Engineer: A phenylalanine on one strand of the target, a DUF7734 domain-containing protein from Cyanophyceae, faces two helices of an 88-residue minibinder.

The target sequence is: MSPLQQLEAYSQQHPQEVLLVSARWLDGANREQEDCVMVFKGFSSSLMHSTAVDPDLPVLPTQAEILTIDRLASPYHPDQPQYLEQNLTWEGFVAQYLNIG

The starting binder is: QSLEEQLKRIITYNMRRIEKKVREDPEFPVEERIEAKKDFKPQIVAAFEEPARATKSEEEVERAKRGASEAFEEQVKEIREVKREVDN

Analyst: All the structures and binding outcomes we discuss are computed, not measured.

Engineer: In binder helix 2, I44 rests against the target's M38 and S45. What does I44F do?

Analyst: It is predicted to weaken binding. The ring keeps both contacts and adds target L47, so the contacts alone don't explain the drop. It may fit the space poorly.

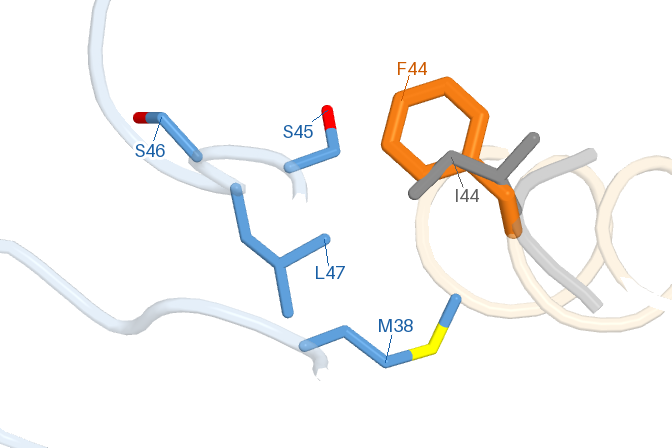
I44F beside target M38, S45, S46 and L47, with the old side chain gray, the new one orange and target residues blue. Here and below, any dashes link polar atoms that lie close in one sampled model; a bond that most other predictions lack is treated as absent in the text.

Engineer: Binder E50 sits near a like charge, target D79. How does E50H fare?

Analyst: The mutant scores level with the start, which remains the running best. Histidine touches target P78 and hydrogen-bonds to D79, but relieving the repulsion is apparently not enough.

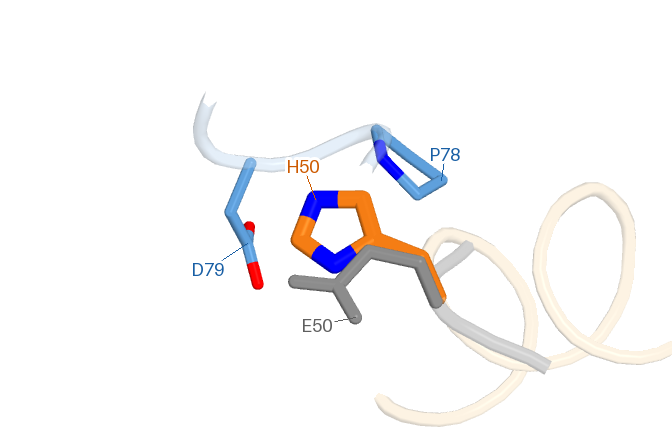
E50H with target P78 and D79.

Engineer: What about F48D, where the binder's phenylalanine leans on target L47?

Analyst: That is predicted to be very harmful. No reliable bound arrangement emerges, probably because a charged group cannot replace a hydrophobic contact with leucine.

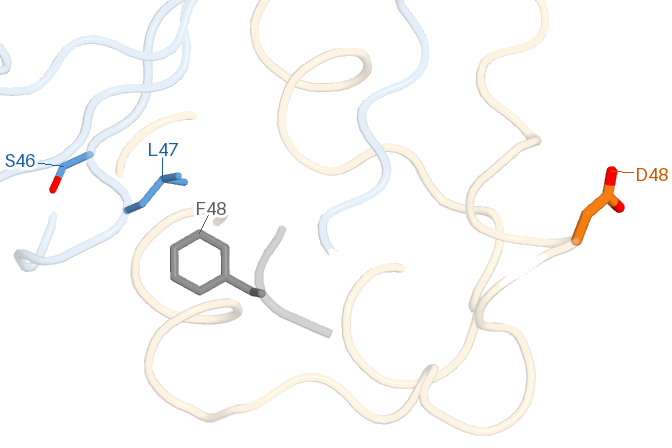
F48D laid onto the earlier design's pose, near target S46 and L47.

Engineer: Binder A47 touches target L47 and Y76. And A47L?

Analyst: It scores below the running best. Leucine also reaches target M38, but binder R33 loses its contacts with target K41 and F43. The extra bulk may displace helix 2.

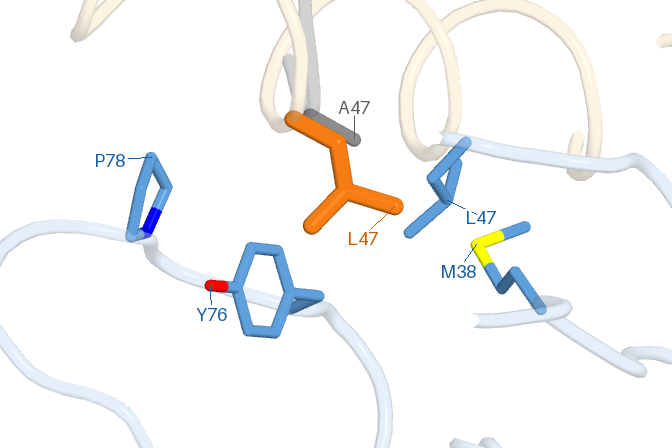
A47L among target M38, L47, Y76 and P78.

Engineer: In helix 1, Y13 lies against the target loop at T51, V53, D54, P55 and V59, and hydrogen-bonds to the L57 backbone. What happens with Y13I?

Analyst: It is predicted to diminish binding sharply, and the binder cannot be placed with confidence. Isoleucine has neither the ring nor the hydroxyl that seem to anchor this loop.

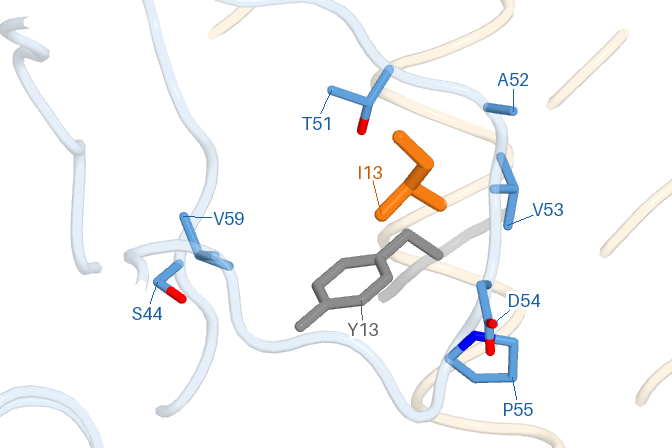
Y13I with target S44, T51, A52, V53, D54, P55 and V59.

Engineer: Back at binder E50, next to target D79, how does E50Y compare?

Analyst: It is predicted to strengthen binding, and becomes the running best. Tyrosine lies against target P78 and D79. Histidine also removes the negative charge, so the advantage may come from how the larger ring covers the proline.

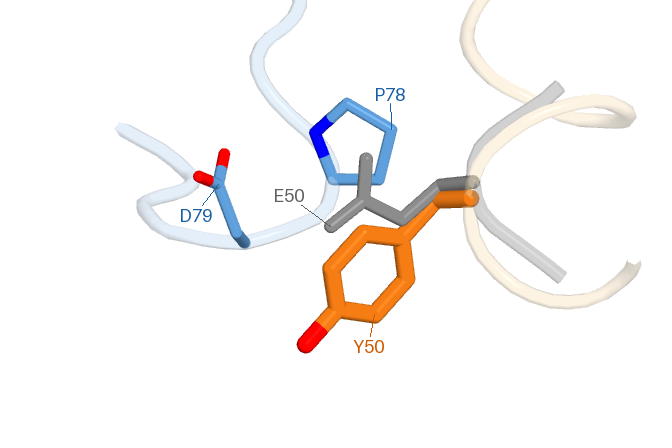
E50Y with target P78 and D79.

Engineer: Binder N14 contacts target F43, that strand phenylalanine. What does N14I do on top of E50Y?

Analyst: The mutant scores far below the running best and has no dependable pose. In the starting model, asparagine also hydrogen-bonds to the target's S44 backbone, so a branched, nonpolar side chain may be a poor neighbor for that strand.

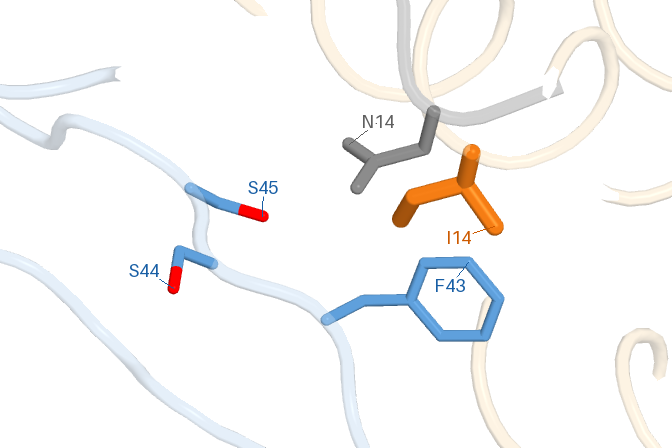
N14I beside target F43, S44 and S45.

Engineer: V61, in binder helix 3, makes no lasting contact with the target. What about V61I?

Analyst: This mutation is predicted to be helpful and is carried forward with E50Y. Isoleucine makes no lasting target contact either, so the interface offers no explanation. Better packing within the binder is one possibility.

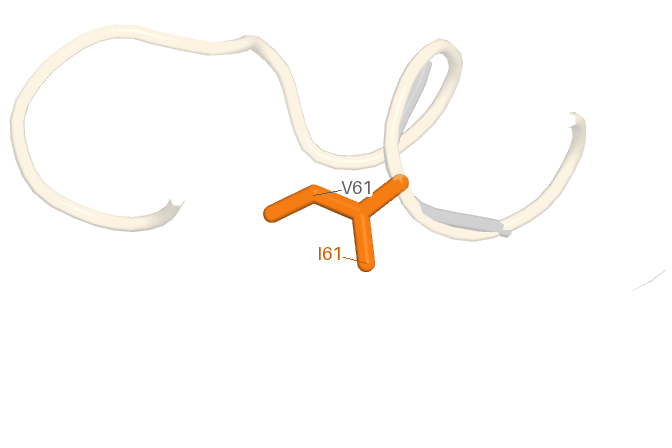
V61I, with no target residue close enough to draw.

Engineer: Binder I44 now touches target M38, S45 and L47. How does I44L do?

Analyst: It is predicted to weaken binding greatly. Of those contacts, leucine retains only M38. Together with I44F, this suggests that isoleucine's shape matters more than hydrophobicity alone.

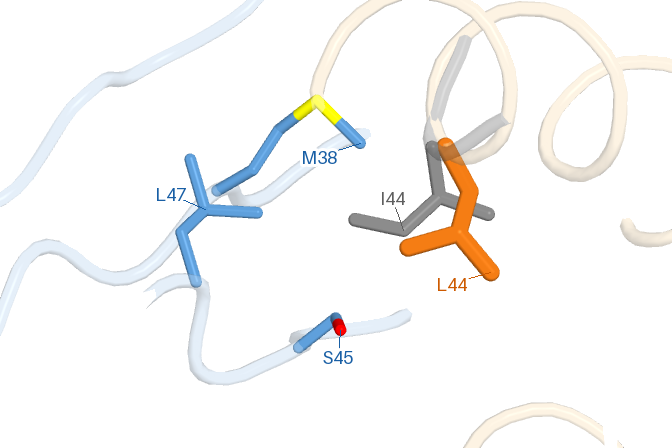
I44L with target M38, S45 and L47.

Engineer: Binder R33 meets target Q12 and F43 and hydrogen-bonds to the K41 backbone. What follows from R33P?

Analyst: It scores far below the running best. Proline holds no steady target contact, and binder F40, I44 and A46 lose touch with target S45, L47 and P78, respectively. Lacking a backbone NH, proline probably distorts helix 2 as well.

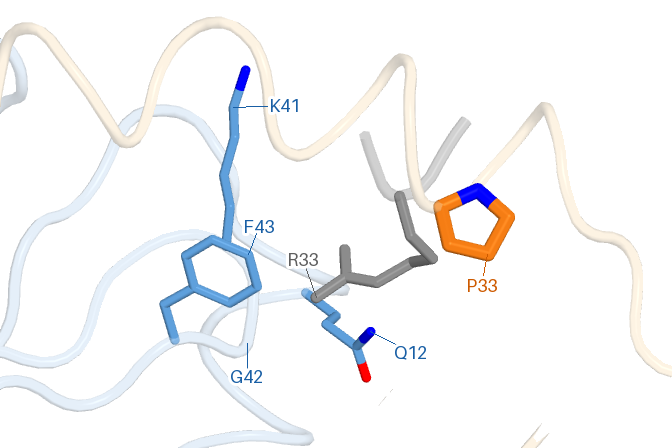
R33P near target Q12, K41, G42 and F43.

Engineer: And Y13H, replacing the tyrosine that spans the target loop and bonds to its L57 backbone?

Analyst: That is predicted to be very harmful. Histidine touches target T51, V53 and P55 and bonds to the A52 and D54 backbones, but loses V59 and L57. The new hydrogen bonds apparently cannot make up for tyrosine's reach.

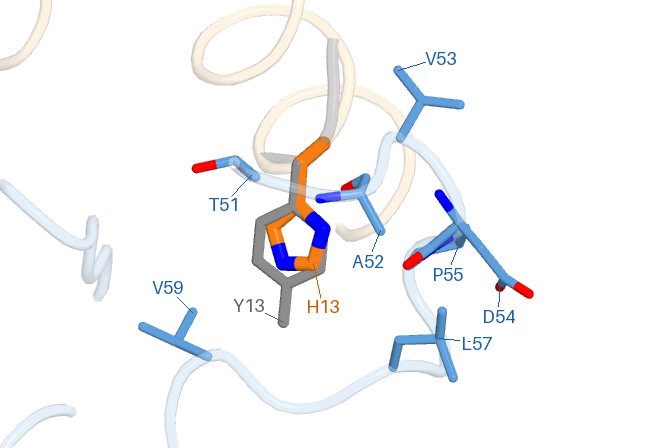
Y13H with target T51, A52, V53, D54, P55, L57 and V59.

Engineer: What does A47Q do at the alanine facing target L47 and Y76?

Analyst: It is predicted to diminish binding severely. Glutamine reaches target M38 and hydrogen-bonds to Y76, and binder Q43 gains packing against Y76, yet binder I44 loses target L47. As with leucine, there seems to be too little room.

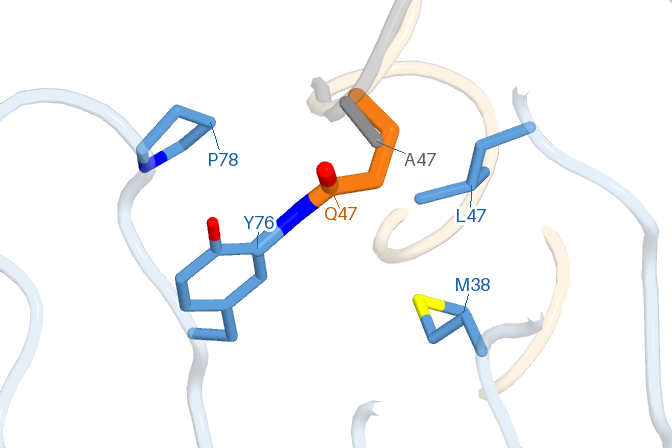
A47Q among target M38, L47, Y76 and P78.

Engineer: Binder K37 lies against target F43. How about K37L?

Analyst: It is predicted to boost binding greatly, and joins E50Y and V61I in the running best. Leucine keeps the F43 contact, while binder A36 gains target F43 and binder F40 gains target S44. A compact hydrophobic side chain probably seats against the ring better than flexible, charged lysine.

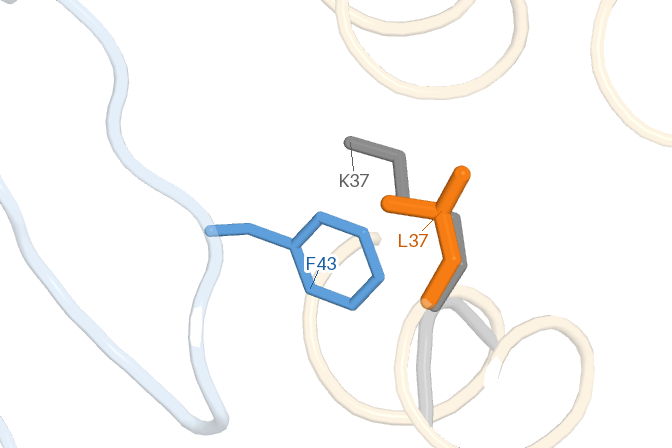
K37L beside target F43.

Engineer: Binder T12 touches target V53. What comes of T12F?

Analyst: Predicted binding is about unchanged. The ring still touches V53, while binder N14 loses its bond to target S44 and binder R16 loses V53. Any benefit from the larger surface may be offset. T12 stays.

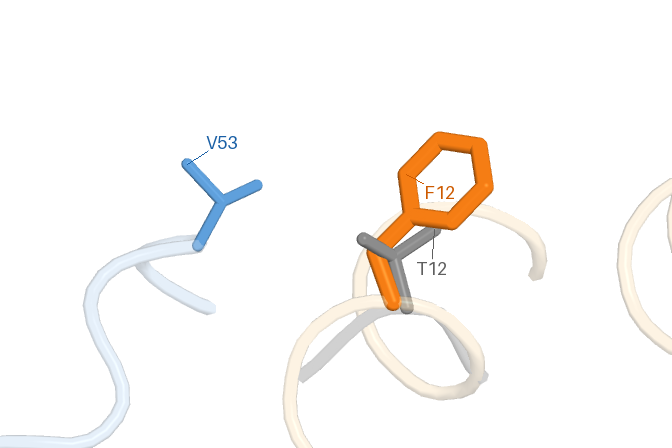
T12F beside target V53.

Engineer: And R9Q, where the binder's arginine runs along target T51 and V53?

Analyst: It is predicted to be harmless, with no gain, and is not kept. Glutamine retains only V53, and binder Q1 loses its hydrogen bond to target S50, which suggests the lost contacts contribute little.

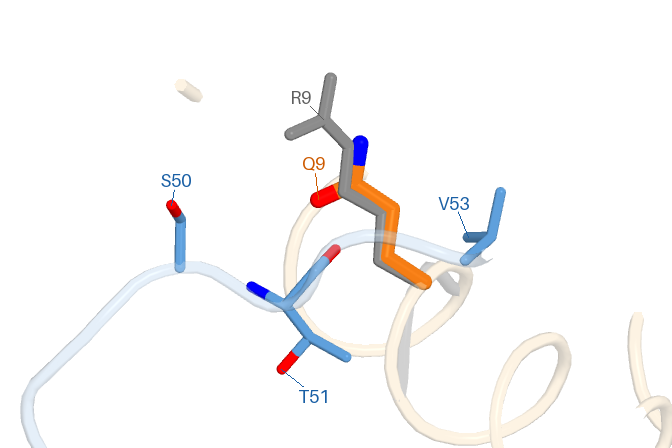
R9Q with target S50, T51 and V53.

Engineer: Binder K20 forms a salt bridge with target D56. What does K20H change?

Analyst: The mutant scores about even with the running best, so K20 remains. Histidine hydrogen-bonds to D56, perhaps an adequate substitute, although binder T12 and Y13 lose target V53 and binder Q1 loses target S50.

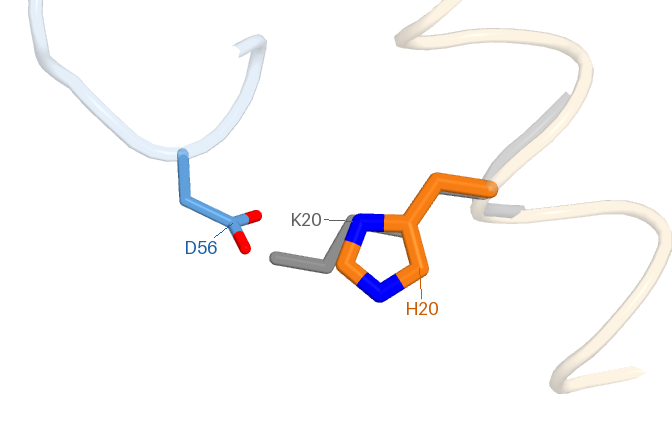
K20H beside target D56.

Engineer: Binder Q43 contacts target M38, F40 and P75 and bonds to the Y76 backbone. How does Q43Y fare?

Analyst: It is predicted to be neutral and is not carried forward. Tyrosine touches target V18, F40, S74, P75 and Y76, but gives up M38 and the hydrogen bond. Binder A36, D39 and I44 also lose some packing, so gains and losses may cancel.

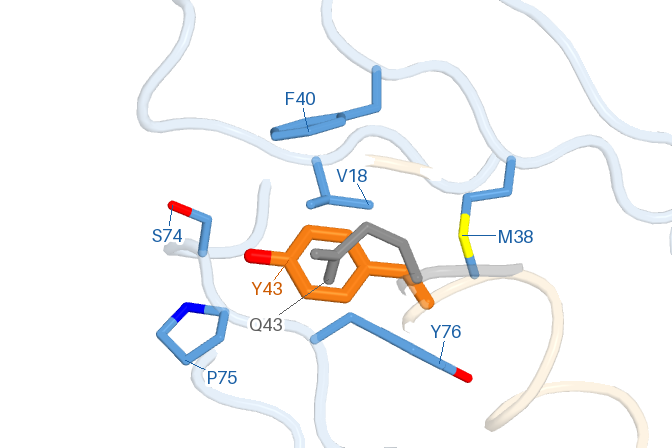
Q43Y among target V18, M38, F40, S74, P75 and Y76.

Engineer: At the binder's N-terminus, Q1 hydrogen-bonds to target S50. What about Q1M?

Analyst: It scores about the same as the running best, which stands. Methionine only grazes S50, so that bond, at a probably mobile chain end, looks dispensable.

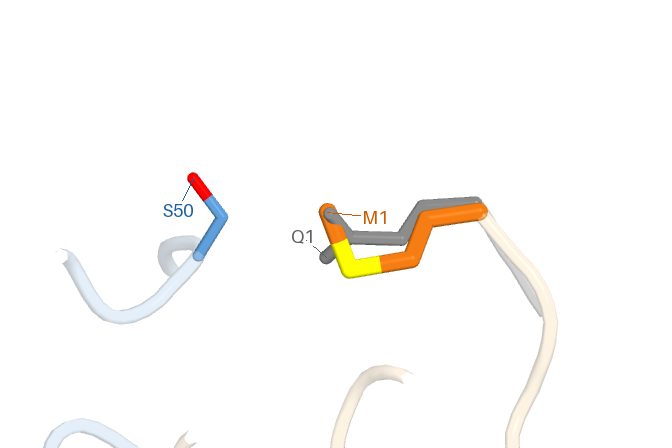
Q1M beside target S50.

Engineer: Which design comes out best overall?

Analyst: The one with K37L, E50Y and V61I, which scores far above the start and has a confidently predicted interface. Its sequence is: QSLEEQLKRIITYNMRRIEKKVREDPEFPVEERIEALKDFKPQIVAAFEYPARATKSEEEIERAKRGASEAFEEQVKEIREVKREVDN

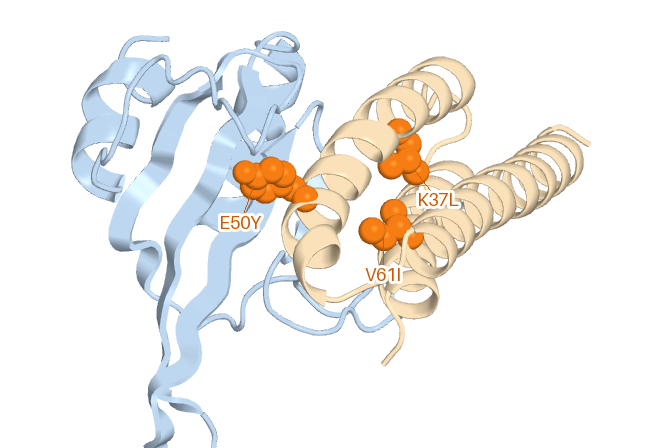
The final complex, with the target pale blue, the binder pale orange and the side chains changed by K37L, E50Y and V61I as orange spheres.

Engineer: So what does this target want from a binder?

Analyst: The predictions favor closely fitted hydrophobic side chains along binder helix 2: leucine at 37 against target F43, isoleucine at 44 against target M38 and S45, and phenylalanine at 48 against target L47. They also favor a small alanine at 47, and tyrosine at 50 over target P78 and D79. In helix 1, they favor tyrosine at 13 to span the target loop and asparagine at 14 beside the strand backbone. Away from the interface, isoleucine is preferred to valine at 61.

Binder positions 1, 9, 12, 20 and 43 tolerate the substitutions tried, without predicted gain. The predictions argue against proline at 33, bulk at 47, aspartate at 48, isoleucine at 14, a shorter side chain at 13 and a different shape at 44. Extra contacts alone are a poor guide, since several mutants add them and still score below the running best.